# Nanobody variants against an acyl carrier protein

The target was an acyl carrier protein from Streptosporangiaceae.

Target sequence: MDESRASIAAVISCTVAQVTGRESPREDPHLNLLDDFGVDSLALLEVVEILEKRFQVTIPDEDTGQMRTLGDLMSVLQRLTDPTSLRHR

Starting nanobody, numbered sequentially rather than by an antibody scheme: EVQLVESGGGLVQPGGSLRLSCAASGYTSSIRITGWYRQAPGKGREFVAAILRSGRASYADSVKGRFTISRDNSKNTVYLQMNSLRAEDTAVYYCAAGVRRRRSTTYWGQGTQVTVSS

Predicted structure:
């Protein structure tokens, strides 16, 4: 599956809205998941699982523990879904 | 609606073990994630551990290697096995469940006291 950066950002925003019950966040990579959107530890784990199923990837616990912003989520998903990142195998 | 009832708290010596239970009732099929938080006197509520419907578990760094979360789907019950307990684990432990219906809702139990003292 090959998705553009804009598509990934849109999917993340929709997923955050579904999990939190809030309106979809702006696609601003600097916005803080906890402070700006109320994504606490429980909500983040749910968001991560939904995104893993949607993009058919596994997000390592190490990455999940370091996520603070929408940009962090975008970067991790871009890395895990980018076919050119696999040429170092 | 979902109701959560915690049990298994108590007084234990440092190095001891306890197993907490969180029994869920109501629309339990709508639970997407169940977890544990704790609150020590004068402090905010702190994430401890969570288990997703898939069975994937996550832990706070302060409890990794000592606590294990698990689920028995036949009993709609989530467990927190707490080993190698320390004084700083003293807190009221709360079960929390993330439920999705029209909007996501987090349901909380009443809490169970865990006291680690000589």
């Amino acid at each position: 599956m090959d998705e553009s950066r804009a598509s990934i950002a849109a999917v993340i925003s929709c997923t955050v809205a579904q999990v939190t019950g809030r309106e979809s966040p702006r696609e601003d990579p600097h916005l803080n998941l906890l402070d700006d959107f109320g994504v606490d530890s429980l909500a983040l784990l749910e968001v991560v699982e939904i995104l893993e199923k949607r993009f058919q990837v596994t997000i390592p616990d190490e990455d999940t523990g370091q996520m603070r912003t929408l940009g962090d989520l975008m970067s991790v998903l871009q890395r895990l879904t980018d076919p050119t990142s696999l040429r170092h195998r | 609606e979902v109701q959560l009832v915690e049990s298994g708290g108590g007084l234990v010596q440092p190095g001891g073990s306890l197993r907490l239970s969180c029994a869920a009732s109501g629309y339990t099929s709508s639970i997407r994630i169940t977890g544990w938080y704790r609150q020590a006197p004068g402090k905010g509520r702190e994430f401890v551990a969570a288990i997703l419907r898939s069975g994937r578990a996550s832990y706070a760094d302060s409890v990794k290697g000592r606590f294990t979360i698990s689920r028995d789907n036949s009993k709609n019950t989530v467990y927190l096995q707490m080993n190698s307990l320390r004084a700083e684990d003293t807190a009221v432990y709360y079960c929390a469940a993330g439920v999705r219906r029209r909007r996501s809702t987090t349901y909380w139990g009443q809490g169970t006291q865990v006291t680690v003292s000589s």

All structures and outcomes below were computed, and none was measured in an experiment.

## 1. R32K/G35V/R56Y

R32K/G35V/R56Y weakened predicted binding, so the starting design was kept. In that design, binder R32 in CDR1 formed a salt bridge with target E46, R56 in CDR2 formed one with target E52, and G35 grazed target L42. The variant could not be placed reliably on the target. Removing the charge at position 56 may have hurt, but the changes could not be judged separately.

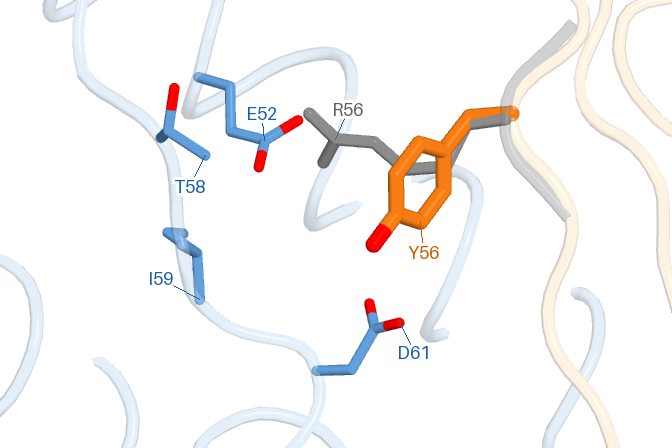
R56Y near target E52, I59 and D61, overlaid on the earlier pose, with the old side chain gray, the new one orange and target residues blue. The close-ups each come from a single predicted structure, whose polar contacts are dashed; a bond that most other predictions lack is treated as absent in the text.

## 2. R32Y

R32Y alone gave a poorer predicted binder than the starting design and was dropped. The arginine had both packed against target E46 and paired with its charge. The tyrosine's placement was uncertain, but a neutral ring cannot form a salt bridge, and losing that bridge with nothing in return probably accounted for the result.

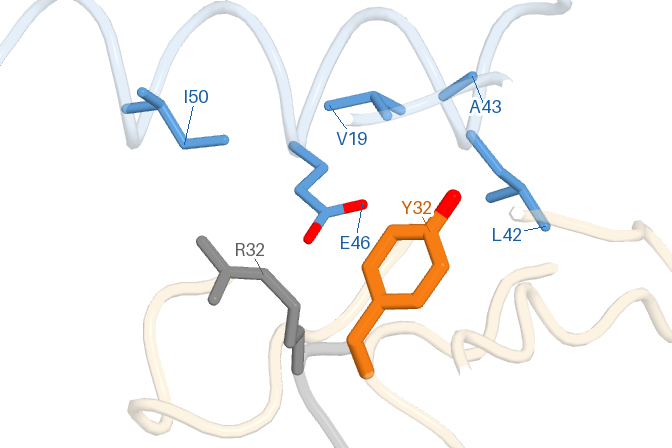
R32Y with target V19, L42, A43, E46 and I50.

## 3. I33L/R56G/R100Y

With I33L/R56G/R100Y, predicted binding was about the same, and the starting design remained the best so far. The nanobody adopted a different pose. Its L33 lay against target S41 and L42, where I33 had met L42 and L45. G56 gave up the salt bridge to target E52, and position 100 in CDR3 traded packing on target Q18 for a hydrogen bond to D61. New contacts may have offset the losses, so the tie said little about these changes in the original pose.

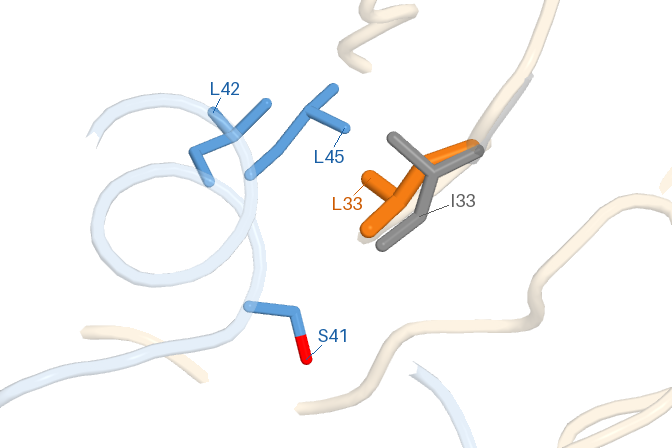
I33L beside target S41, L42 and L45, with the old binder laid onto the new pose.

## 4. I33V

I33V was predicted to stabilize the complex and gave the best design so far. Valine, one carbon shorter than isoleucine, kept this CDR1 position against target L42 but no longer packed on L45. Elsewhere, binder R100 gained a hydrogen bond to the backbone of target Q18 and packing against V19. The smaller side chain may have let CDR3 settle closer to the target.

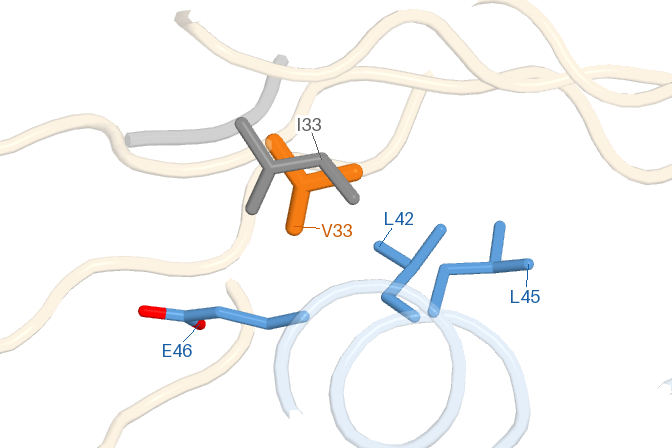
I33V with target L42, L45 and E46.

## 5. V33M/G35F/A96W/S104Y

Predicted binding was much weaker with V33M/G35F/A96W/S104Y, and the I33V design was retained. Binder V33 had packed against target L42, with G35 and A96 just touching the same leucine. S104 in CDR3 had hydrogen-bonded to the target backbone at V19 and T20. No dependable pose emerged, but larger side chains all around L42 could have crowded it, and tyrosine may have fitted poorly where the small serine had sat.

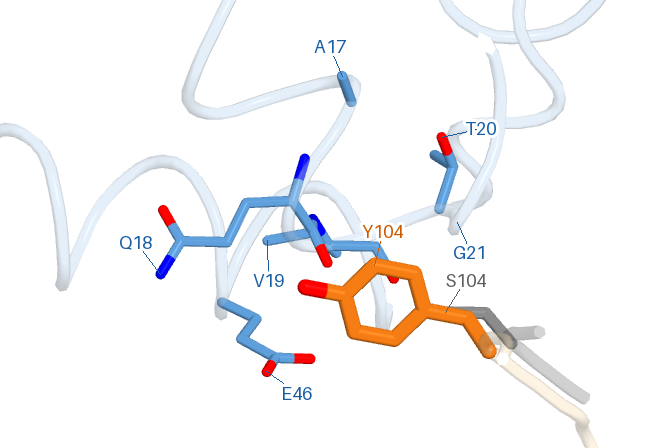
S104Y near target V19, T20 and G21, superimposed on the earlier pose.

## 6. A57Q/G98P/S104H

A57Q/G98P/S104H left predicted binding essentially unchanged and was not carried forward. In CDR3, P98 packed against target L42, which glycine had only brushed. H104 still rested on target T20 but lacked the serine's hydrogen bonds to the V19 and T20 backbone, and framework F47 lost its packing on target L45. Binder position 57 made only marginal contact with target D61 in either form. Better packing at 98 may have balanced the losses.

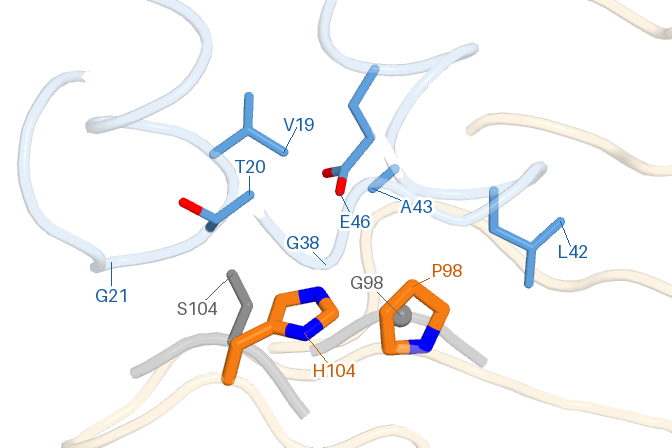
S104H and G98P with target residues including V19, T20, G21 and L42.

## 7. R32L

R32L was predicted to destabilize the complex relative to the I33V design, which stayed in place. Leucine offers hydrocarbon for packing but no charge to pair with target E46. Although its own contacts could not be established, the result again suggested a cost to giving up the salt bridge without compensation.

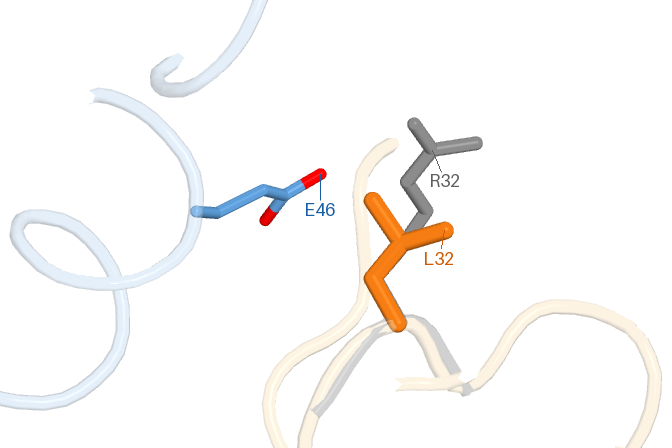
R32L beside target E46, shown on the earlier design's pose.

## 8. V33I/A57L/A97V/R100H

V33I/A57L/A97V/R100H was a poorer predicted binder and was set aside. It reversed the favorable I33V change and replaced binder R100, which had packed against target Q18 and V19 and hydrogen-bonded to their backbone. Histidine is shorter and mostly uncharged, so it may not have kept those contacts. Binder A57 and A97 had only skimmed target D61 and L42, respectively. The pose was uncertain, and no single change could be blamed.

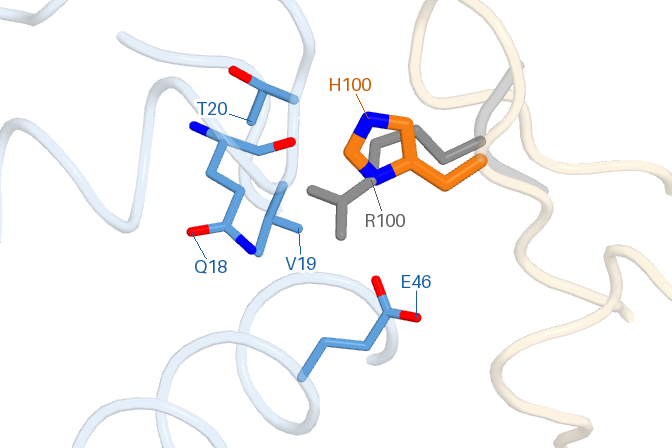
R100H with target Q18, V19, T20 and E46.

## 9. R32D/S54H/R100V/T106Y

R32D/S54H/R100V/T106Y made predicted binding far weaker, so none of these changes was kept. Each replaced a binder residue that had made a polar contact with the target: R32 with E46, S54 with E49, R100 with the Q18 and V19 backbone, and T106 with D40. The variant had no trustworthy pose. Repulsion between the new aspartate and target E46 plausibly added to the cost of disturbed hydrogen bonds.

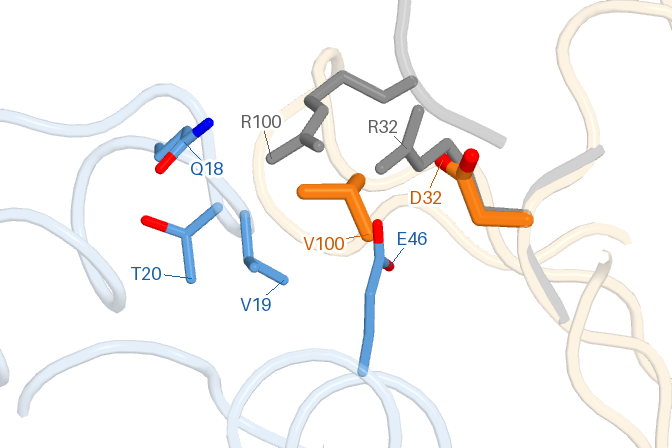
R100V and R32D near target Q18, V19, T20 and E46, overlaid on the earlier pose.

## 10. L52D/R56E/G98Y

L52D/R56E/G98Y was predicted to destabilize the complex greatly, leaving the I33V design as the best so far. Binder L52 had lain along target L45, E46 and E49, while R56 formed salt bridges with target E52 and D61 and a hydrogen bond to the I59 backbone. The new contacts were unresolved, but carboxylates in CDR2 were probably repelled by this acidic surface. Any effect of G98Y, near target L42, could not be separated out.

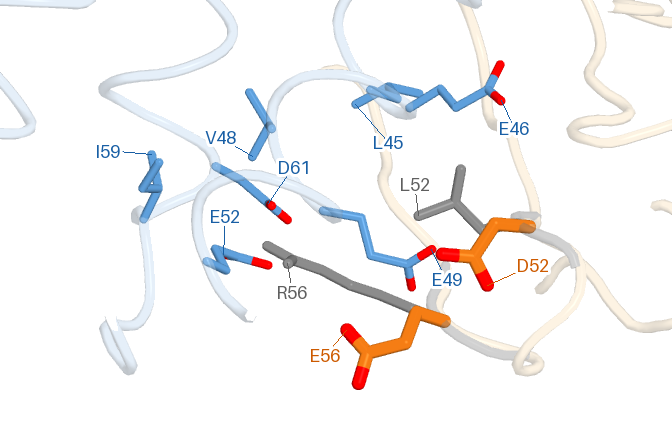
R56E and L52D on the earlier pose, with target residues including E46, E49, E52 and D61.

## 11. G98F

G98F strengthened predicted binding and was carried forward alongside I33V. Glycine at this CDR3 position had scarcely reached target L42, whereas phenylalanine packed against target V19, L42 and A43. The ring appeared to fill unused space over a hydrophobic patch, covering nonpolar surface without sacrificing an existing side-chain contact.

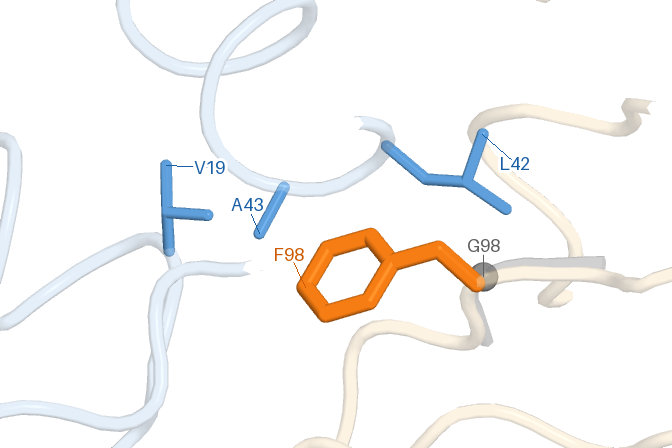
G98F with target V19, L42 and A43.

## 12. S58K/R102E/R103I

Adding S58K/R102E/R103I produced a better predicted binder, which became the best design so far. K58 in CDR2 kept the packing on target L45 and added a salt bridge to D61. R103I removed a positive charge that had sat close to target R22, and both I103 and E102 only lightly touched target T20 and G21.

Elsewhere, binder Y37 gained a hydrogen bond to target S41, and binder K64 a salt bridge to target D61. Binder F47 lost its packing on S41, and R56 its hydrogen bond to the target I59 backbone. Better charge matching was a likely reason for the gain, though no change was tested alone.

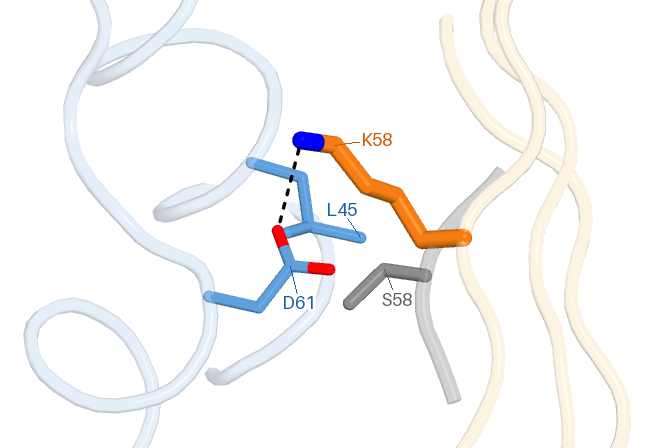
S58K with target L45 and D61.

## 13. R32Y

On this updated design, R32Y led to much weaker predicted binding and was again discarded. Binder R32 had still been packed against target E46 and salt-bridged to it, and the variant could not be positioned with confidence. The contacts gained at binder positions 58 and 98 apparently did not make up for removing the arginine.

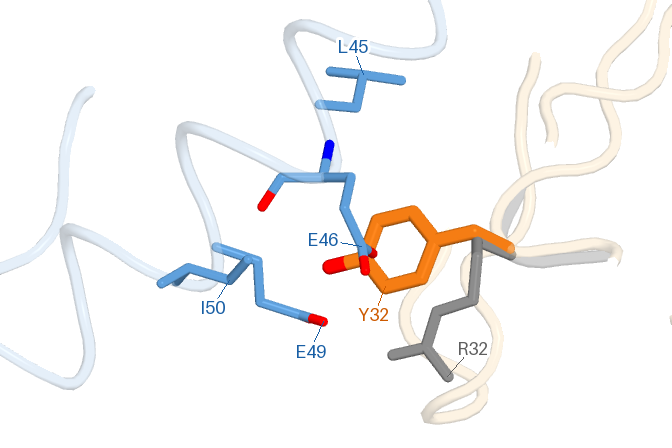
R32Y near target L45, E46, E49 and I50, superimposed on the earlier pose.

## 14. S30G/R32Y/Y59F

S30G/R32Y/Y59F was a far poorer predicted binder, and variant 12 remained the best design so far. Neither S30 nor Y59 of the binder had made steady contact with the target. No reliable pose was found, but the outcome resembled that of R32Y alone, pointing to the lost salt bridge with target E46 as the likeliest cause.

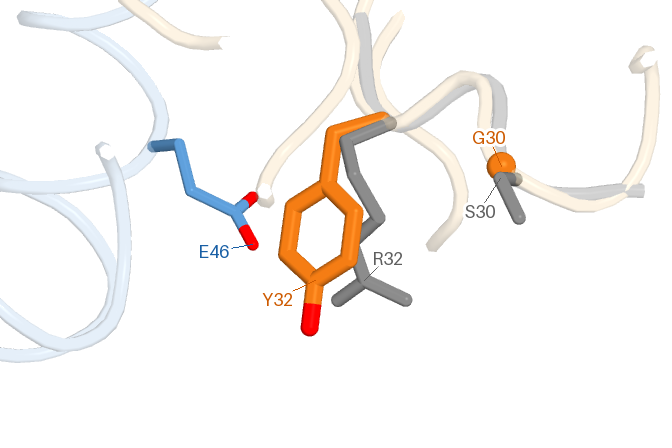
R32Y and S30G with target E46, shown on the earlier design's pose.

## 15. T106I

T106I was predicted to destabilize the complex severely and was not kept. Binder T106 in CDR3 had hydrogen-bonded to target D40. Isoleucine is branched like threonine but is larger and has no hydroxyl. Its position remained uncertain, but it probably put a nonpolar group where the target's carboxylate had had a polar partner.

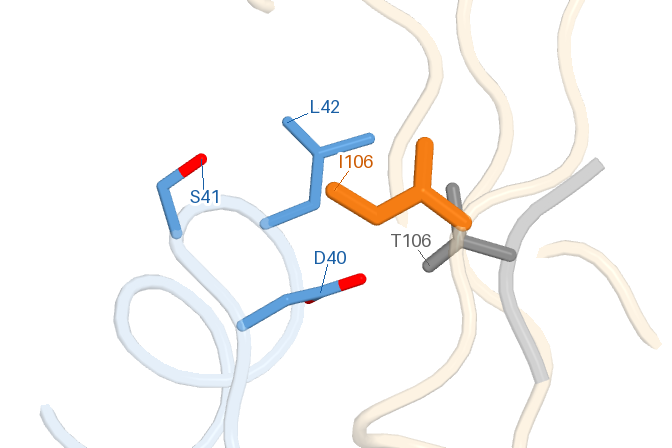
T106I near target D40, S41 and L42, overlaid on the earlier pose.

## 16. S30G/R32Y/L52R/R101E

Predicted binding was stronger with S30G/R32Y/L52R/R101E, which replaced variant 12 as the best design so far. Binder R52 preserved the leucine's packing on target L45 and E49 and added salt bridges to target E49 and E52. Y32 packed against target E46 without a salt bridge, although binder R100 formed one with E46 in this design. Binder positions 30 and 101 had no steady target contact before or after.

Binder V33 also gained packing on target L45 and E46, and the S54 backbone a hydrogen bond to target E49. Binder K58 and K64 lost their salt bridges to target D61, and R100 its packing on target V19.

The contacts suggested that L52R compensated for R32Y, since arginine can lie along a helix and still reach its glutamates. Pairing R100 with E46 may have helped too. Neither L52R nor R101E was tested alone, however, so the gain belonged to the combination.

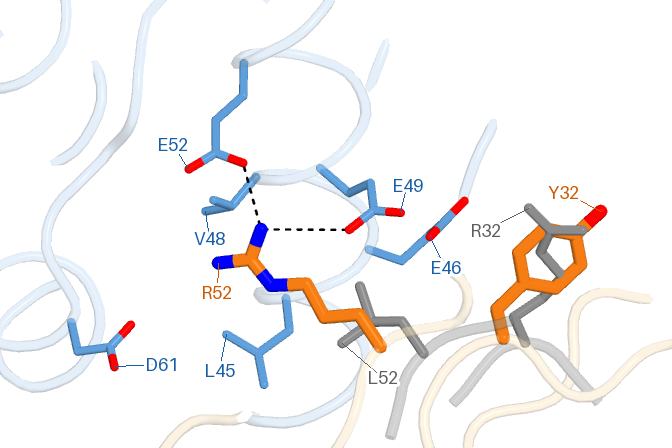
L52R and R32Y with target residues including L45, E46, E49 and E52.

## 17. A97V

A97V gave weaker predicted binding than variant 16 and was dropped. Alanine and valine at this CDR3 position both made only glancing contact with target L42, so the contacts did not explain the difference.

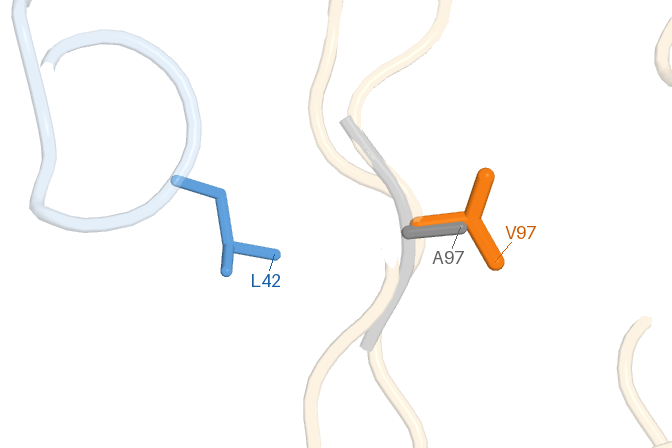
A97V beside target L42.

## The final design

Variant 16 was the best overall, a far better predicted binder than the starting nanobody, with a confidently modelled interface. It carried S30G/R32Y/I33V/L52R/S58K/G98F/R101E/R102E/R103I.

Final sequence: EVQLVESGGGLVQPGGSLRLSCAASGYTSGIYVTGWYRQAPGKGREFVAAIRRSGRAKYADSVKGRFTISRDNSKNTVYLQMNSLRAEDTAVYYCAAFVREEISTTYWGQGTQVTVSS

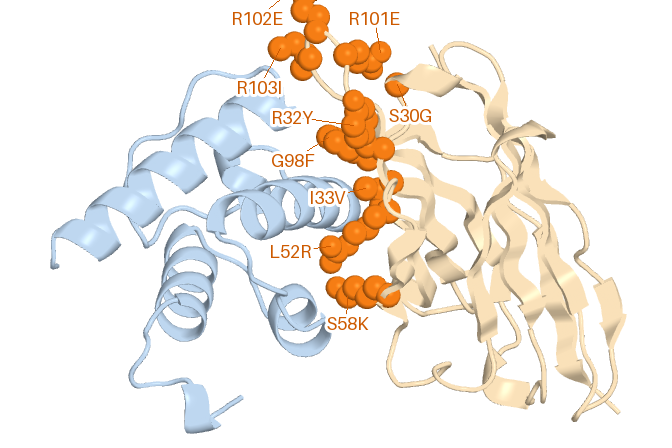
The whole final complex, with the target pale blue, the binder pale orange and the side chains that differ from the start as orange spheres.

## What this target wanted from a binder

The predictions favored long, positive side chains in CDR2, facing the target's acidic surface. Binder R52 paired with target E49 and E52, and R56 with target E52 and D61, while K58 packed on target L45 and D61 and hydrogen-bonded to T64. Target E46 had an arginine partner too, initially binder R32 and finally R100. Positive charge was not needed everywhere, as the arginines at binder positions 101 to 103 were all replaced within favorable combinations.

Around target L42, the predictions favored hydrophobic groups sized to the available space: a compact valine at binder position 33 and a phenylalanine at 98, supported by framework Y37. Small hydroxyl-bearing binder residues supplied hydrogen bonds, S54 to target E49, S104 to the target backbone at V19 and T20, and T106 to target D40.

The predictions disfavored isoleucine at binder position 106, valine at 97, and replacing R32 without compensating contacts. Combinations that put acidic residues at 32, 52 or 56, or bulky ones at 33, 35, 96 and 104 together, gave much weaker predicted binding.